Reshaping a nanobody against a Bacteroidales amidase

The target is an N-acetylmuramoyl-L-alanine amidase from Bacteroidales, or possibly one domain of it: MRPTDIRYIVVHCSATRASQSYSPEALERDHRARGFRSAGYHFYIRRSGAIIPLRPLEQIGAHARGYNRSSYGVCYEGGLDEAGRPADTRTAEQRTALRQLLEHLHTLAPQATILGHRDLSPDRNGDGRITPDEWIKLCPCFDAQREYHDISISPISHATE

The starting binder is a nanobody: DVQLVESGGGLVQAGGSLRLSCAASGFPLFAFDMYWGRQAPGKGREWVSGINQDGSRTAYASSVKGRFTISRDNAKNTLYLQMNNLKPEDTALYYCARALGFGLVRSTDGFFHWGQGTQVTVSS

Folding the sequences together gives this model.
Amino acid sequence: MRPTDIRYIVVHCSATRASQSYSPEALERDHRARGFRSAGYHFYIRRSGAIIPLRPLEQIGAHARGYNRSSYGVCYEGGLDEAGRPADTRTAEQRTALRQLLEHLHTLAPQATILGHRDLSPDRNGDGRITPDEWIKLCPCFDAQREYHDISISPISHATE
Amino acid sequence: DVQLVESGGGLVQAGGSLRLSCAASGFPLFAFDMYWGRQAPGKGREWVSGINQDGSRTAYASSVKGRFTISRDNAKNTLYLQMNNLKPEDTALYYCARALGFGLVRSTDGFFHWGQGTQVTVSS
Repeated sequence: MRPTDIRYIVVHCSATRASQSYSPEALERDHRARGFRSAGYHFYIRRSGAIIPLRPLEQIGAHARGYNRSSYGVCYEGGLDEAGRPADTRTAEQRTALRQLLEHLHTLAPQATILGHRDLSPDRNGDGRITPDEWIKLCPCFDAQREYHDISISPISHATE
Repeated sequence: DVQLVESGGGLVQAGGSLRLSCAASGFPLFAFDMYWGRQAPGKGREWVSGINQDGSRTAYASSVKGRFTISRDNAKNTLYLQMNNLKPEDTALYYCARALGFGLVRSTDGFFHWGQGTQVTVSS
């Protein structure tokens, strides 16, 4: 993939609890066990805020069916409360790391929109709106499209040409 | 486009010093482990040094340990190699490389993308 091919930057969660350590090695093994050559995300963000590069940016991901050829995939460790329910479990360090990384990726691909995985749900009623039922997918367990809207609409590198 | 541009090479007498720079663009340098490698004429690529994302961990080949220091300035998107007490056997094309995955790997198997390199020549 070239940066000019990118239309979306998709935020995911690992669907793990704060008490559950989900290492990059475990993520890699689990994705390979599902038949992928390697982890399907481009980046993984630990609860500490550490940013772990997984699949090279130049390679097509395996994180969003129908969108992999035109998107970067960014996953944060978490997304479940201690009862196993969907929740925004992002640490302060993860919030800082996500914003820093998403700003940089949007600089590389200024035409891209930052979305949550749940925002890629099909429009089931054909009115061009995503209904509450489609949000049942819940990943990444917060409203990434709203939170990063300022980045998505940021005027950038096109102005230098 | 991913680019890695090395500079700071040259001719130096044995016992001398050089500081190499690597300017990175087209990827978020701050998110990647980085390496220095070298290649002498007619030889394969040799792993020289590695540094993790924030510079808290470094590694060196035994032949350069104690003489070379790897560092990074993520705000400037730049990687460095300070080379002291240079020897004729250090003569090579030096290049920086982006790591393929995560965790420092002490071999060129960990290299994903590398620059054109900068020539270092150490005279007796």

The site combines target strand residues F43, I51, I52 and P53, a loop from L54 to E58, and a helix bearing Q100, L101 and H104. The nanobody starts with CDR1 against the strands and helix, and CDR3 reaching along the loop. Numbering is sequential along each chain. All structures and binding outcomes here are computer predictions, not measurements. Each design modifies the best one so far, called the parent.

What does F32Y/F102Y do to the starting design? Computed binding goes up, and this becomes the parent. Y32 keeps the old ring's packing against target F43 and P53, while Y102 retains target P24, E25 and I52 but loses L54. The added hydroxyls may suit partly exposed positions, though neither substitution can be credited alone.

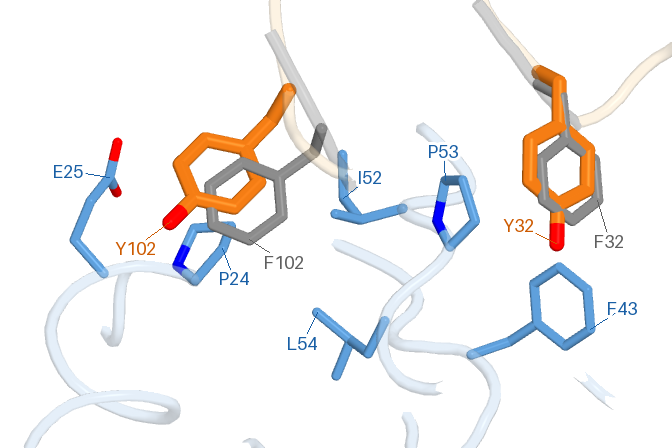
F32Y and F102Y, with old side chains in gray and new ones in orange, beside target P24, E25, F43, I52, P53 and L54 in blue. In every panel, a dashed line is a polar contact in that particular model; some don't hold up in repeat predictions, and the text doesn't count them.

How does P28I/Y102A fare? It ranks far worse, with no reliable bound arrangement. In the parent, P28 nestles against target F43, L101 and H104, and Y102 lies against target I52. Proline may help shape CDR1 for this patch, but the two effects are not separated.

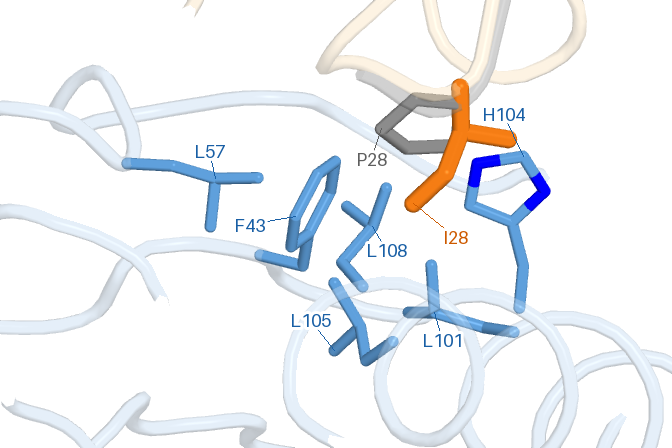
P28I overlaid on the parent's pose, near target F43, L101 and H104.

What about L29F/D33N? The pair is predicted to be beneficial and is carried forward. Neither position touches the target steadily, before or after. Elsewhere, binder G101 gains a backbone-to-backbone hydrogen bond with target P53, Y102 trades target P24 and E25 for A50, and V2 leaves target E58. The benefit may be indirect, arising from how the loops settle.

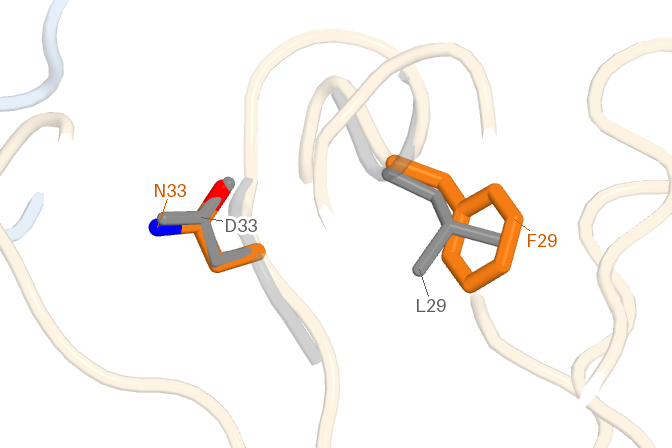
L29F and D33N, with no target residue close enough to draw.

Where does G26F/Y32G land? It ranks worse than the parent. Position 26 only grazes target L108 with either residue. G32 gives up the ring that rests on target F43 and P53, merely brushing I51 and P53, and binder Y102 loses target A50. The missing aromatic packing is a plausible cause.

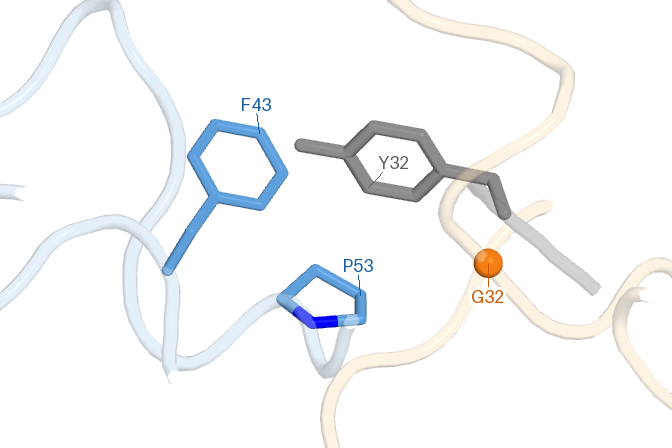
Y32G beside target F43 and P53.

How does Y102W/F112M compare? Computed binding goes down. Where Y102 meets target A50 and I52, tryptophan reaches P24, E25, I52 and L54 and hydrogen bonds to E25. M112 still rests on target P56, as phenylalanine does. The contacts do not explain the decline, so a broader footprint is no guarantee.

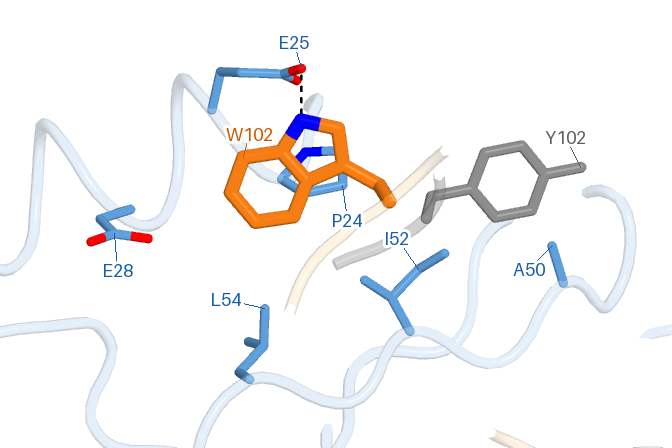
Y102W among target P24, E25, A50, I52 and L54.

What happens with Y102G alone? It is predicted to bind better and becomes the parent. Tyrosine's packing on target A50 and I52 shrinks to a faint touch on I52, so the ring appears dispensable. Glycine may let the backbone turn more comfortably beside the hydrogen bond made by binder G101.

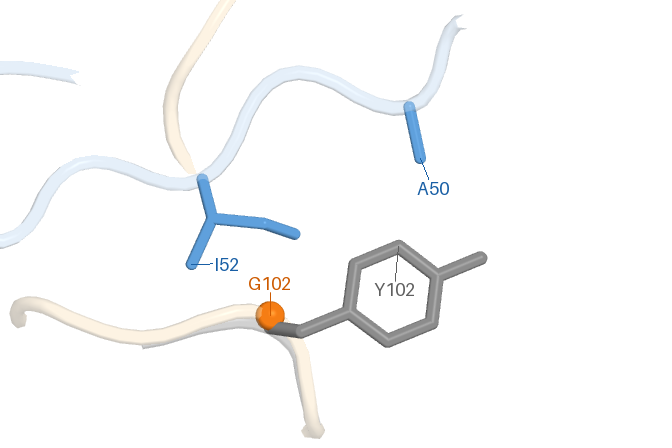
Y102G beside target A50 and I52.

What is the effect of Y32V/Q53K? It is predicted to weaken binding greatly, and the nanobody cannot be placed with confidence. Valine probably cannot span target F43 and P53 as tyrosine does. Lysine replaces the glutamine amide that hydrogen bonds to the backbone of target I51. Either loss could matter.

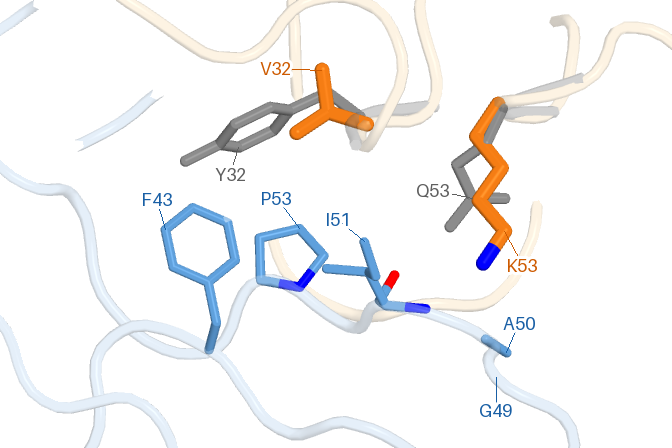
Y32V and Q53K overlaid on the parent's pose, near target F43, I51 and P53.

How does F112D do? It is predicted to be neutral, and the parent stays. Phenylalanine leans on target P56, whereas aspartate hardly reaches it, suggesting that this contact contributes little.

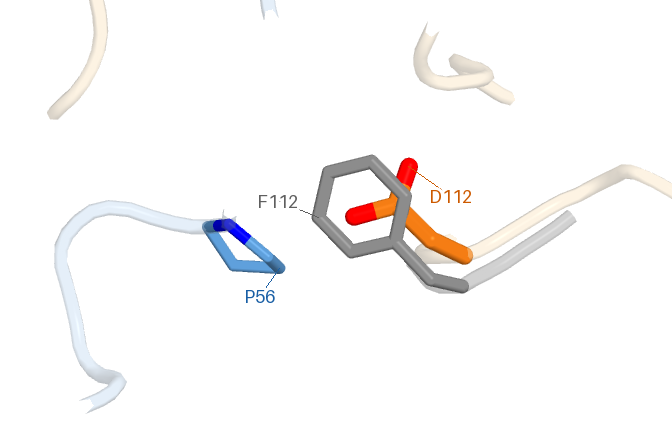
F112D beside target P56.

What follows from L100Y? Computed binding drops sharply. Leucine fits along target P53, L54, R55 and P56, and tyrosine keeps all but L54. That modest change in contacts does not fully explain the drop, but a branched aliphatic side chain may match this stretch better than a long, flat ring.

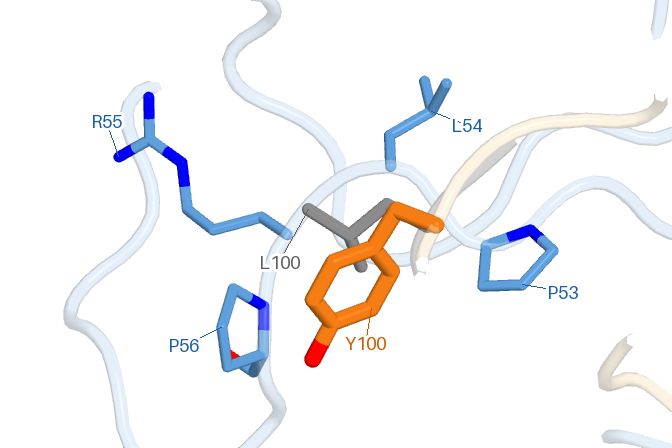
L100Y against target P53, L54, R55 and P56.

And G103E/F112D? It ranks about the same and is not kept. Position 103 has no lasting target contact as glycine or glutamate, and D112 again loosens the contact with target P56. Both positions seem to tolerate negative charge.

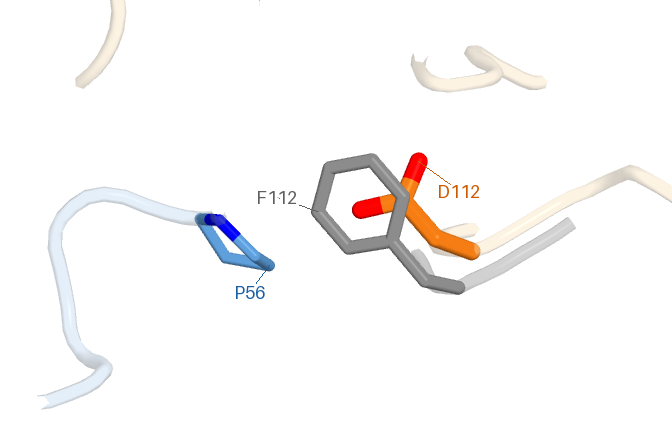
F112D near target P56.

How does F27Y/Y32L turn out? It is predicted to bind far worse, with no dependable placement. The parent's F27 hydrogen bonds to target H104 through its backbone, which tyrosine could in principle also do. That casts suspicion on removing the Y32 ring from target F43 and P53, although the new hydroxyl at 27 may contribute.

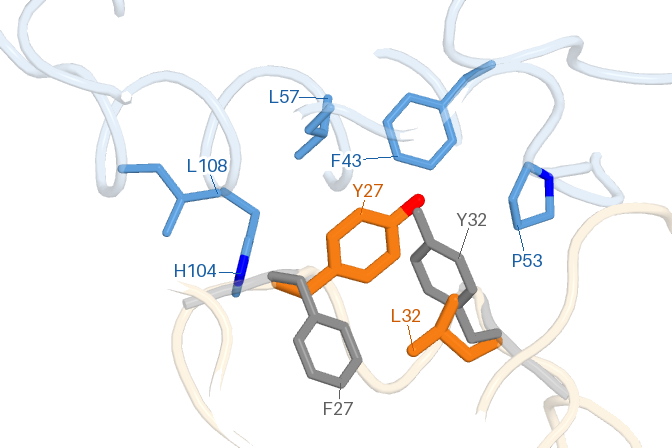
F27Y and Y32L with target F43, P53 and H104.

What does F30L/R98P bring? It is predicted to be strongly deleterious, leaving the bound geometry uncertain. In the parent, F30 covers target Q100, L101 and H104, and R98 forms a salt bridge with target E58. Leucine offers the helix less surface, while proline removes the charge and may distort the base of CDR3.

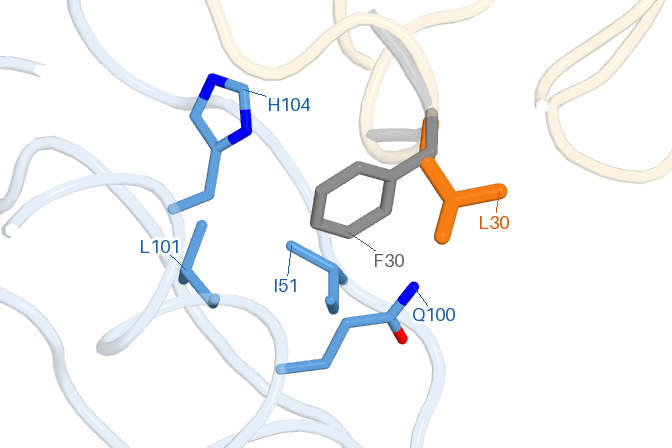
F30L overlaid on the parent's pose, near target I51, Q100, L101 and H104.

Where does R57S/F112D stand? Computed binding is essentially unchanged, so the parent remains. Neither arginine nor serine at binder position 57 engages the target steadily, and the looser contact between D112 and target P56 again has no apparent cost.

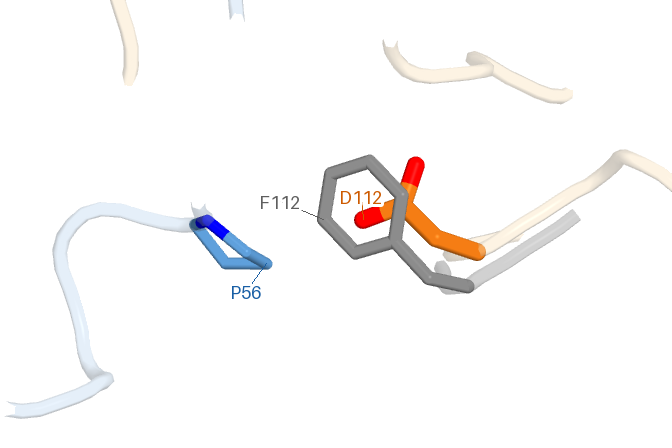
F112D next to target P56.

What comes of A31L/Y32R? It ranks far worse, and no convincing complex emerges. The parent's small A31 sits against target I51, with Y32 on target F43 and P53. Leucine may crowd that spot, and arginine would bring a charge onto a largely nonpolar patch.

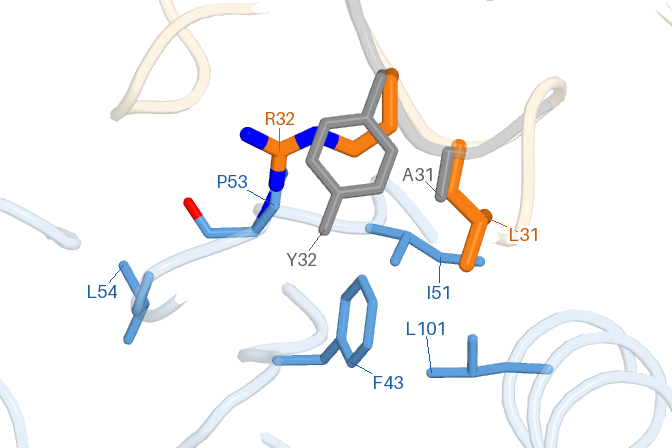
A31L and Y32R overlaid on the parent's pose, near target F43, I51 and P53.

How about F30N/G101M? Computed binding falls steeply, without a trustworthy pose. Polar asparagine replaces the ring lying on the target helix, and methionine adds bulk where the binder backbone hydrogen bonds to target P53. Both lost packing and crowding are plausible.

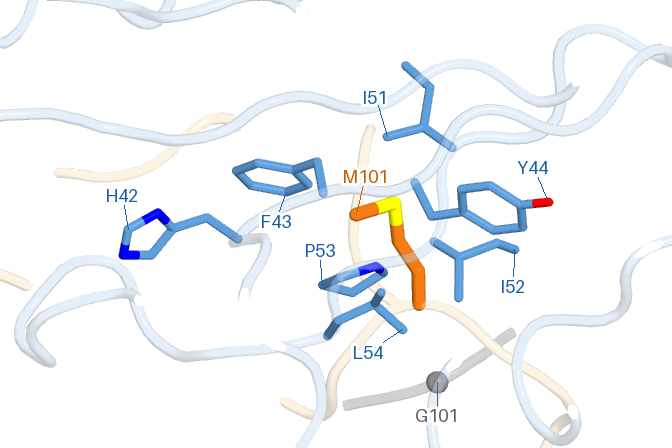
G101M overlaid on the parent's pose, near target F43, I51, I52, P53 and L54.

How does A31L/G101F rank? It ranks far worse, with the nanobody's position unresolved. Both substitutions enlarge small residues that lie close to the target, A31 at target I51 and G101 at target P53. The extra bulk may hold the surfaces apart.

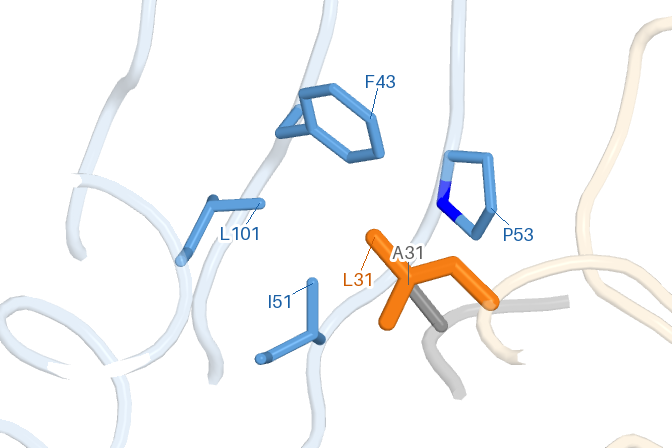
A31L with target F43, I51, P53 and L101.

What does G101V do by itself? It is predicted to weaken binding severely, and no reliable pose remains. Changing this glycine alone is therefore enough. Its hydrogen bond to target P53 probably requires a close approach or backbone shape that valine cannot manage, which also fits the methionine and phenylalanine designs.

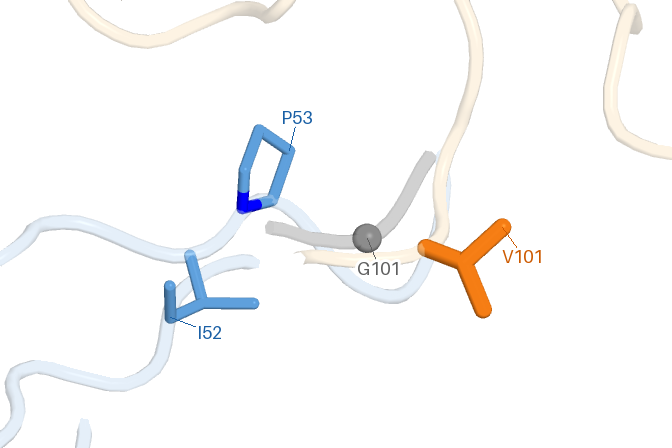
G101V beside target I52 and P53.

The best design overall carries L29F/F32Y/D33N/F102G relative to the start, ranks far better than it, and has a confidently predicted interface: DVQLVESGGGLVQAGGSLRLSCAASGFPFFAYNMYWGRQAPGKGREWVSGINQDGSRTAYASSVKGRFTISRDNAKNTLYLQMNNLKPEDTALYYCARALGGGLVRSTDGFFHWGQGTQVTVSS

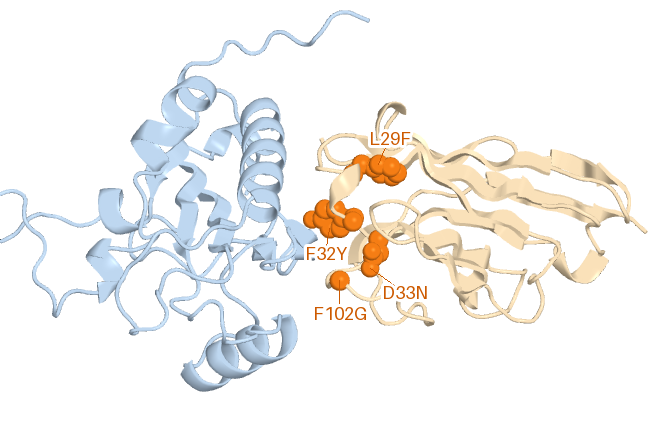
The final complex, with the target in pale blue, the binder in pale orange and side chains that differ from the start as orange spheres.

The predictions favor a binder that covers the target's nonpolar strand and helix surface with CDR1: proline at 28, an aromatic ring at 30, a small residue at 31, and an aromatic at 32 against target F43 and P53. Around this patch, the binder's F27 backbone bonds to target H104, Q53 bonds to the backbone of target I51, and R98 pairs with target E58. These preferences, like the benefit of F29 with N33, come from paired substitutions and are individually less certain.

The clearest predicted preferences are in CDR3: leucine at 100 along target P53 to P56, glycine at 101 for the backbone hydrogen bond, and glycine over tyrosine at 102. Binder positions 57, 103 and 112 tolerate the substitutions tried. The changes to avoid are removing the rings at 30 or 32, enlarging 31, 100 or 101, and adding bulk at 102 simply to touch more of the target.